Engineer: The target is the universal stress protein UspA-like protein from Halobacteria.

Target sequence: MYDEILVPTDGSEAVETAIEHAFDLAATYDATVHALYVVDDTYGGAGLMGVDAQDTVSELRTMGEEAVDTIATRGEDRGLTVETAVNEGLPHEGILDYADDNGIDLLVMSSRGRSGVSRFVFGSVTERVVRLSDRPVLVVSRDVTDE

Starting minibinder: RRLSSIERAELLIELFKFHRDHPERRKGLRIAVNIKDPSLIEALSKVIGDPEDGIFSNDFDAGDILYDEKIERLEAAVRAQ

Computed backbone of the complex, before any changes:
Amino acid sequence: MYDEILVPTDGSEAVETAIEHAFDLAATYDATVHALYVVDDTYGGAGLMGVDAQDTVSELRTMGEEAVDTIATRGEDRGLTVETAVNEGLPHEGILDYADDNGIDLLVMSSRGRSGVSRFVFGSVTERVVRLSDRPVLVVSRDVTDE
Amino acid sequence: RRLSSIERAELLIELFKFHRDHPERRKGLRIAVNIKDPSLIEALSKVIGDPEDGIFSNDFDAGDILYDEKIERLEAAVRAQ
């Protein structure tokens, strides 16, 4: 049923549970896991600032590459096939474009708002993806604790 | 590549089956599926409750003991379409 499973990551610990869930699904369905990091090229709301903005994007790209490579190593250690990608743009658009371009069957995403905003089901990126996706989205809404 | 509303519902059912078989993975987990077909929305709503803006959200609960019946009813609803 599932052949291609997408796990967007922002490199944070909050995505960890979503990654593990995607690995369990991929193992069950013999699916390829896609680890994607979208570099938000709006620079956290600072806007375009010329040369300094370009240096910041380059640093975020490097961080994204390390994040997805770590996920790939973990998945491969479990016998899974993992593809990695880093792209640039608005996070929800980058996720949806990747899903369309690569035939993604299922998205597994984190909701970072669970512990601090329990009335919210999704974070803003996750909510936009859920509303605009042609694919099912599995949302992992766990409290982010040190344990 | 592009999934119909029927195919999306079939994937929803597979997620229910996965979590029926893995109860330890249910806590803090929500499935969200965007179903646009009005007749499929109506049929699925009878089993898993009304969607919000066409989005079926279901919190998996470790204490839910009716997974097999729910799965059978979902499958029947999809086949009827």
């Amino acid at each position: 049923m599932y052949d291609e499973i997408l796990v967007p990551t922002d490199g944070s610990e909050a995505v960890e549970t979503a990654i593990e869930h995607a690995f369990d699904l991929a193992a069950t369905y013999d699916a390829t896991v896609h680890a994607l990091y979208v570099v938000d090229d709006t620079y956290g709301g600072a806007g375009l600032m010329g040369v300094d903005a370009q240096d910041t994007v380059s640093e975020l790209r490097t961080m994204g590459e390390e994040a997805v490579d770590t996920i790939a190593t973990r998945g491969e250690d479990r016998g899974l096939t993992v593809e990695t990608a880093v792209n640039e743009g608005l996070p929800h658009e980058g996720i949806l474009d990747y899903a369309d371009d690569n035939g993604i069957d299922l998205l597994v995403m984190s909701s970072r708002g669970r512990s601090g905003v329990s009335r919210f089901v999704f974070g803003s990126v996750t909510e936009r993806v859920v509303r605009l996706s042609d694919r099912p989205v599995l949302v992992v809404s766990r409290d982010v604790t040190d344990e | 590549r592009r999934l119909s509303s029927i195919e999306r519902a079939e994937l929803l059912i597979e997620l229910f089956k996965f979590h029926r078989d893995h109860p330890e993975r249910r806590k803090g987990l929500r499935i969200a599926v965007n179903i646009k077909d009005p007749s499929l929305i109506e049929a699925l709503s009878k089993v898993i409750g009304d969607p919000e803006d066409g989005i079926f959200s279901n919190d998996f609960d470790a204490g839910d003991i009716l997974y097999d019946e729910k799965i059978e009813r979902l499958e029947a609803a999809v086949r009827a379409q």

Analyst: All structures and binding outcomes here are computed predictions, not measurements.

Engineer: The binder's Leu12, in helix 1, grazes target Tyr2. What does L12R do?

Analyst: It comes out behind the parent in the prediction. The variant cannot be placed reliably on the target, so no contacts explain why.

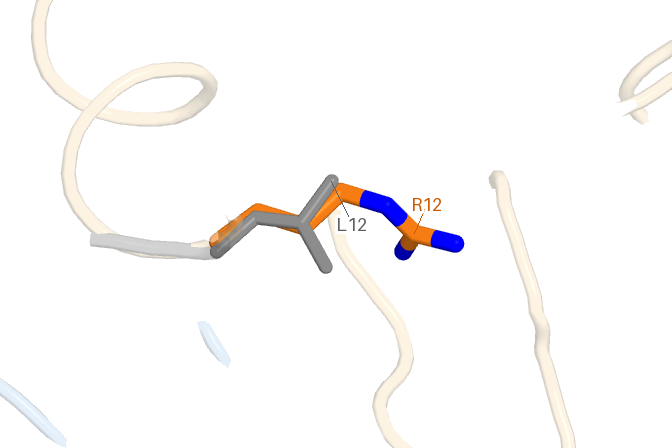
L12R, with no target residue near enough to draw; close-ups show old side chains gray, new ones orange and target residues blue. Dashes in these pictures mark polar contacts in a single prediction; the description keeps to bonds found in a majority of the models.

Engineer: And L15H? In the same helix, Leu15 rests against target Tyr2 and Leu106.

Analyst: This variant comes out behind. His15 only brushes Tyr2, and binder Leu11 loses its backbone hydrogen bond to that residue. Polar histidine probably suits this hydrophobic patch less well than leucine.

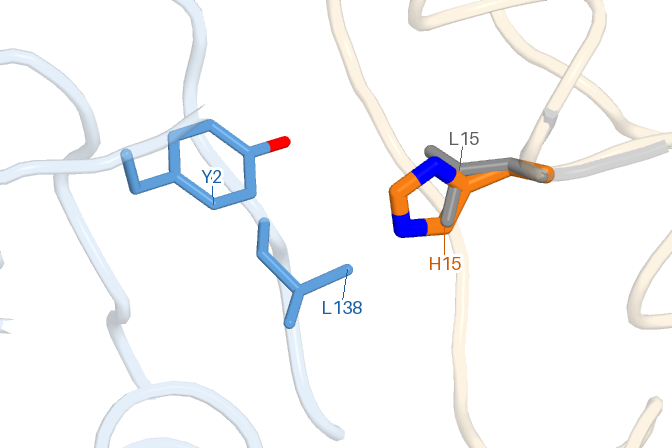
L15H near target Tyr2 and Leu138, with the parent laid onto the new pose.

Engineer: The binder's loop residue Gly28 hydrogen-bonds to target Ser141, backbone to backbone. How does G28M fare?

Analyst: It comes out far behind in the prediction. With no trustworthy pose, the cause remains unclear.

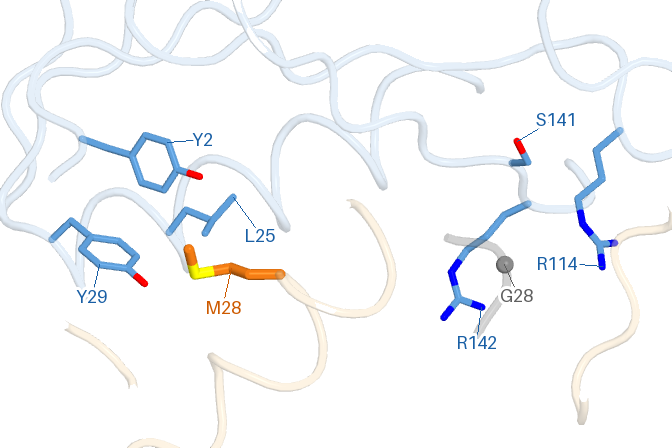
G28M laid onto the parent's pose, near target Tyr2, Leu25, Tyr29, Arg114, Ser141 and Arg142.

Engineer: What about R1I with R25N, both in binder loops? Arg1 has a backbone hydrogen bond to target Arg135, while Arg25 touches target His21 and forms a salt bridge with Asp24.

Analyst: The pair comes out level with the parent. Ile1 keeps the backbone bond, and Asn25 still meets His21. The salt bridge disappears, suggesting it is dispensable here.

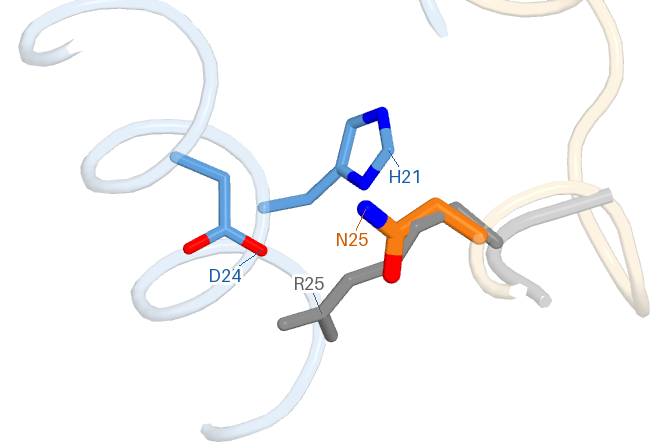
R25N beside target His21 and Asp24.

Engineer: Lys17, in the binder's helix 1, has no consistent target contact. Does K17R matter?

Analyst: The prediction is essentially unchanged. Arginine keeps the charge and likewise finds no lasting partner.

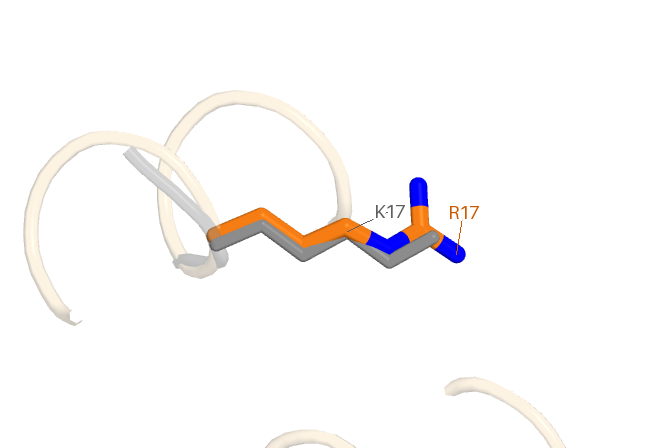
K17R, with no target residue within drawing range.

Engineer: Back at binder Leu12, with its faint touch on target Tyr2, what about L12K?

Analyst: It comes out even, so the parent stays. Lys12 has no stable target contact, though binder Lys36 gains a salt bridge to target Asp134. Since lysine is tolerated, positive charge alone seems not to explain L12R.

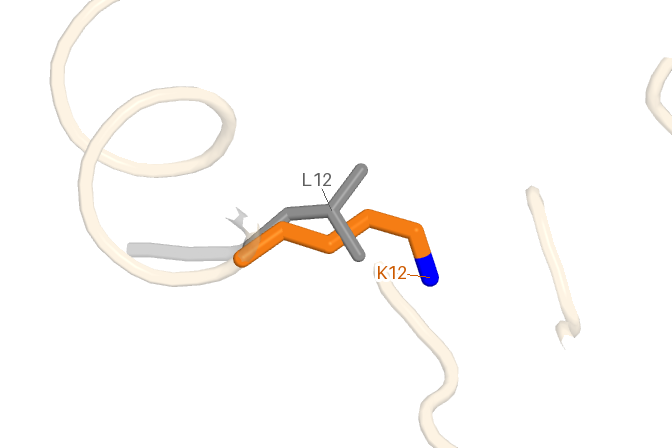
L12K, with no target residue close enough to show.

Engineer: How about R2Y with N34L? The binder's loop residue Arg2 skims target Arg135, and Asn34, in strand 1, hydrogen-bonds to the backbone of target Arg131.

Analyst: Together they come out behind. Tyr2 grazes target Asp134, and Leu34 only brushes target Val130 and Arg131. Leucine's side chain cannot replace the hydrogen bond, a plausible cost, but either mutation could be responsible.

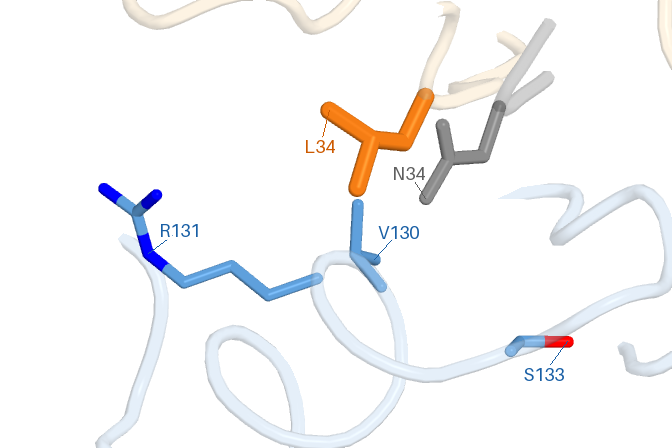
N34L near target Val130, Arg131 and Ser133.

Engineer: In the binder's strand 1, Ala32 touches target Val130 and pairs with the backbone of Val137. What happens with A32Y?

Analyst: It comes out ahead in the prediction and becomes the parent. Tyr32 keeps the backbone pairing, lies against target Arg119, Phe120, Phe122, Val130 and Val139, and hydrogen-bonds to the Arg119 backbone. Binder Glu52 and Ile55 also reach Phe120. The ring probably fills a largely hydrophobic space that alanine leaves open.

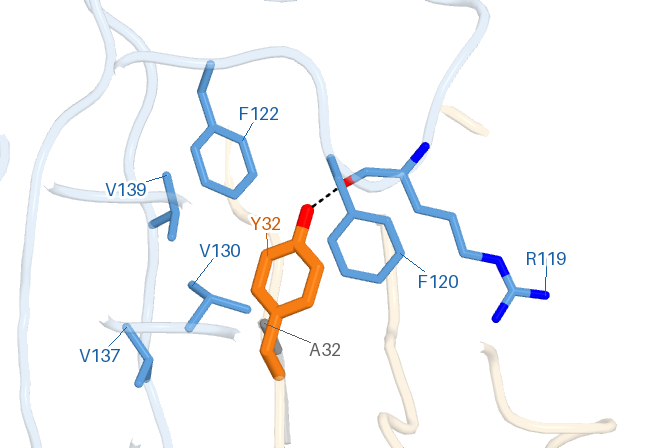
A32Y among target Arg119, Phe120, Phe122, Val130, Val137 and Val139.

Engineer: And F18V? In this parent, Phe18 of helix 1 leans on target Leu25, Thr28 and Tyr29.

Analyst: Neither ahead nor behind. Val18 retains only Tyr29, while binder Ile31 gains contact with target Pro136 and Val137. Such adjustments may offset the missing ring.

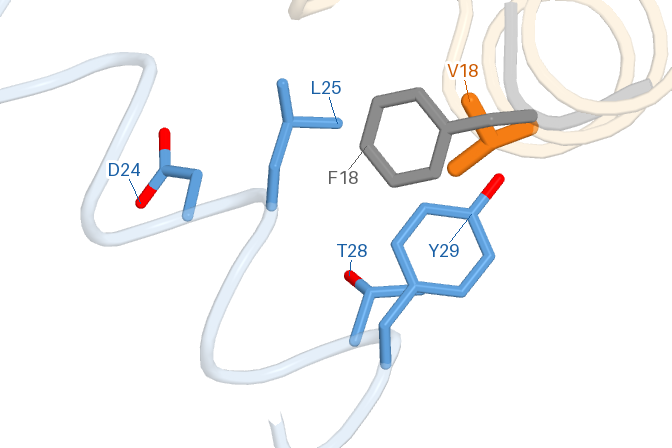
F18V facing target Asp24, Leu25, Thr28 and Tyr29.

Engineer: What of R25L with Y32F? Binder Arg25 meets target His21 and bridges to Asp24, while Tyr32 has the contacts just described.

Analyst: This variant comes out level, and the parent stands. Leu25 touches Asp24 without a salt bridge. Phe32 loses target Arg119 and Phe120 but keeps Phe122, Val130, Val139 and the Val137 backbone bond. That suggests the ring matters more than its hydroxyl, though Y32F is not isolated.

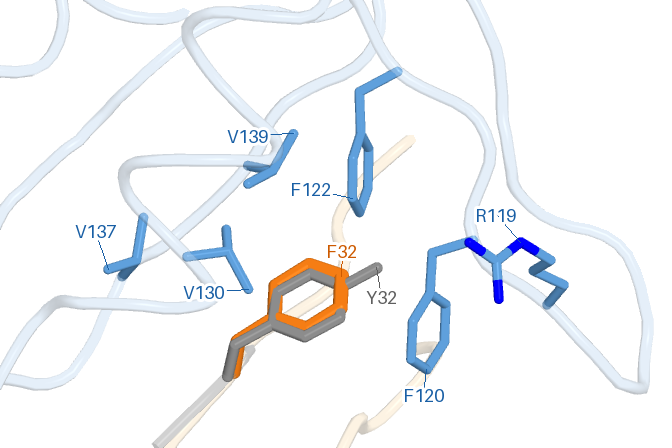
Y32F surrounded by target Arg119, Phe120, Phe122, Val130, Val137 and Val139.

Engineer: Binder Ile31, in strand 1, sits against target Leu138, while the binder's loop residue Leu66 has no regular target contact. How do I31V and L66D fare together?

Analyst: They come out ahead, and both carry forward. Val31 lightly touches target Pro136, Val137 and Leu138, and Asp66 finds no steady partner. Elsewhere, binder Arg1, Leu11 and Glu14 gain contacts with target Asp100, Asp105 and Tyr2, respectively. The local contacts don't explain the gain, and neither mutation can take sole credit.

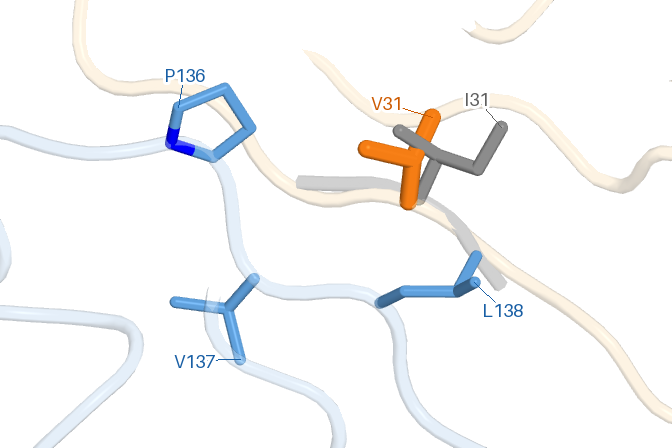
I31V beside target Pro136, Val137 and Leu138.

Engineer: Binder Arg30, in the same strand, pairs with the backbone of target Val139. What does R30I change?

Analyst: Little, as it comes out even with the parent. Ile30 makes the same bond, which needs only backbone atoms.

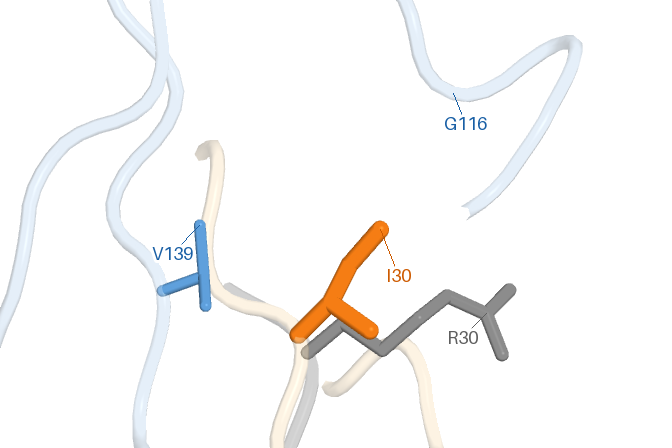
R30I near target Gly116 and Val139.

Engineer: And G28Q, where binder Gly28 has its backbone bond to target Ser141?

Analyst: The prediction puts it level, so glycine stays. Gln28 preserves that bond and adds another to target Asp143. There is apparently room for a long side chain, so size alone is unlikely to explain G28M. Polarity may matter, but the parents also differ.

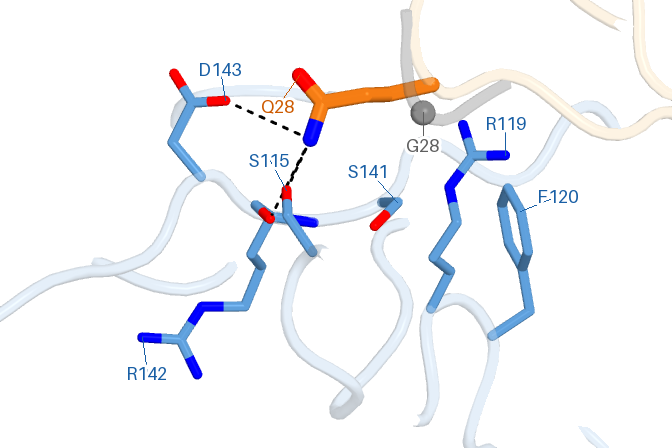
G28Q with target Ser115, Arg119, Phe120, Ser141, Arg142 and Asp143.

Engineer: How about H19W with L29H? The binder's His19, in helix 1, grazes target Leu138, and Leu29, in strand 1, nestles against target His21, Leu138 and Val140.

Analyst: The pair comes out far behind. Yet Trp19 presses on Leu138, and His29 keeps leucine's partners while adding a hydrogen bond to His21. Binder Phe18 loses target Asp24, but the contacts hardly explain so large a drop. Burying a polar histidine or accommodating tryptophan might be costly.

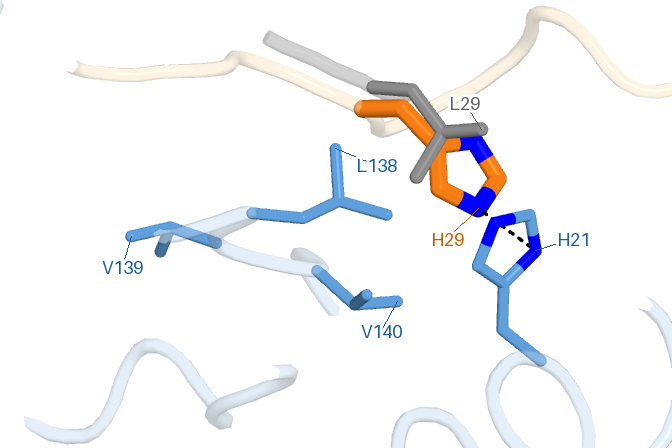
L29H against target His21, Leu138, Val139 and Val140.

Engineer: The binder's loop residue Asp53 forms a salt bridge with target Arg131. What about D53E?

Analyst: It comes out about the same. Glu53 keeps the bridge, so either acid seems able to reach.

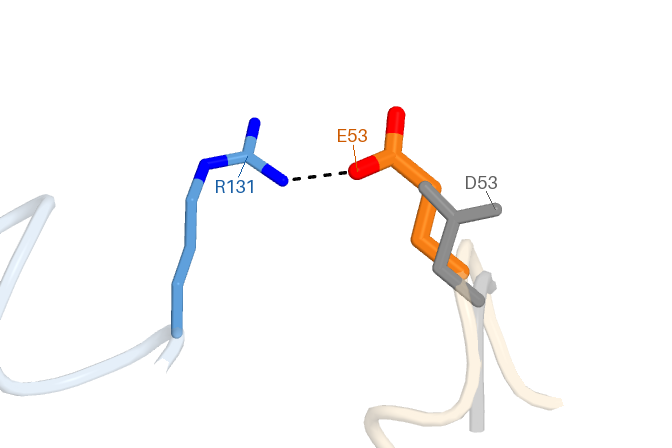
D53E opposite target Arg131.

Engineer: And L12V with V31L? Binder Leu12 skims target Tyr2, as Val31 does target Pro136, Val137 and Leu138.

Analyst: In the prediction, this variant comes out behind. Val12 still grazes Tyr2, while Leu31 sits more firmly on Pro136 and Leu138. Valine generally favors strands and leucine helices, so both swaps may suit their backbones less well, though their effects cannot be separated.

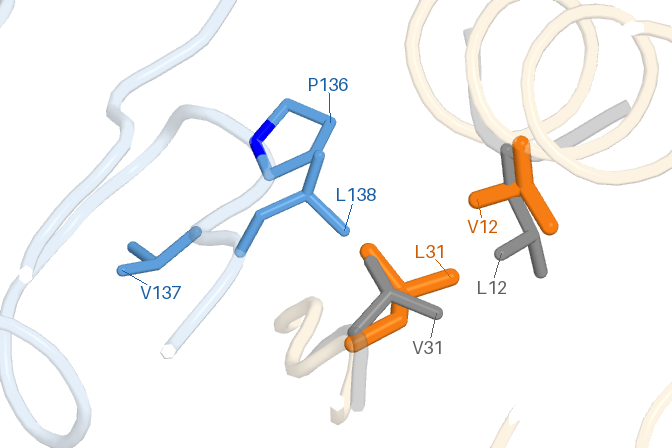
V31L and L12V, with target Pro136, Val137 and Leu138.

Engineer: What does L29A do? Binder Leu29 still contacts target His21, Leu138 and Val140.

Analyst: It comes out ahead and becomes the parent. Ala29 only brushes target His21, Leu138 and Val139. Elsewhere, binder Glu14 gains a hydrogen bond to target Tyr29, Arg25 reaches target Glu20, and Glu52 meets target Arg119, while some other contacts lapse. A smaller side chain may let the surrounding interface settle better.

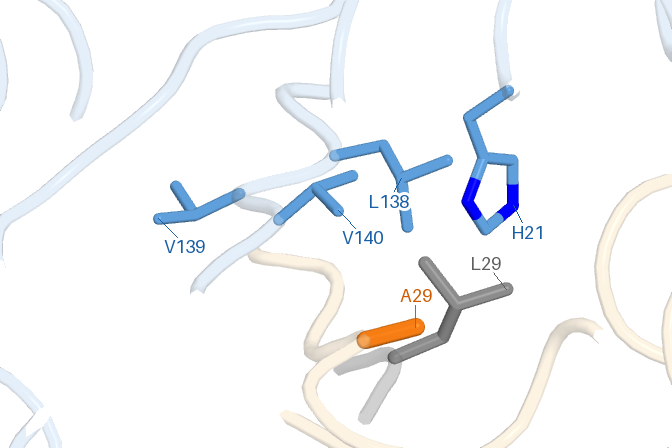
L29A near target His21, Leu138, Val139 and Val140.

Engineer: Which design is best overall?

Analyst: The one carrying L29A, I31V, A32Y and L66D. It comes out far ahead of the start, with a confidently predicted interface.

Final sequence: RRLSSIERAELLIELFKFHRDHPERRKGARVYVNIKDPSLIEALSKVIGDPEDGIFSNDFDAGDIDYDEKIERLEAAVRAQ

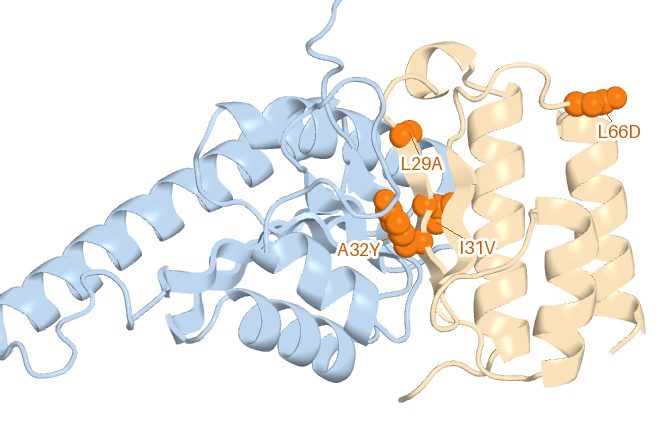
The whole final complex, with the target pale blue, the binder pale orange and side chains that differ from the start as orange spheres.

Engineer: What does this target want from a binder?

Analyst: The predictions favor backbone pairing of binder positions 28, 30 and 32 with target Ser141, Val139 and Val137. Along that stretch, the clearest preferences are an aromatic ring at 32, facing target Phe122, Val130 and Val139, and a small residue at 29. Valine at binder position 31 is favored too, but that gain is seen only alongside Asp66.

In the binder's helix, the models place hydrophobic Leu11 and Leu15 against target Tyr2, while position 18 tolerates valine. Around this core, binder Arg8 pairs with target Asp134, either acid at 53 pairs with target Arg131, and binder Asn34 hydrogen-bonds to the target backbone.

The predictions disfavor binder Arg12, His15 and especially Met28. They also disfavor R2Y with N34L, L12V with V31L and, strongly, H19W with L29H, even though the last two pairs add contacts.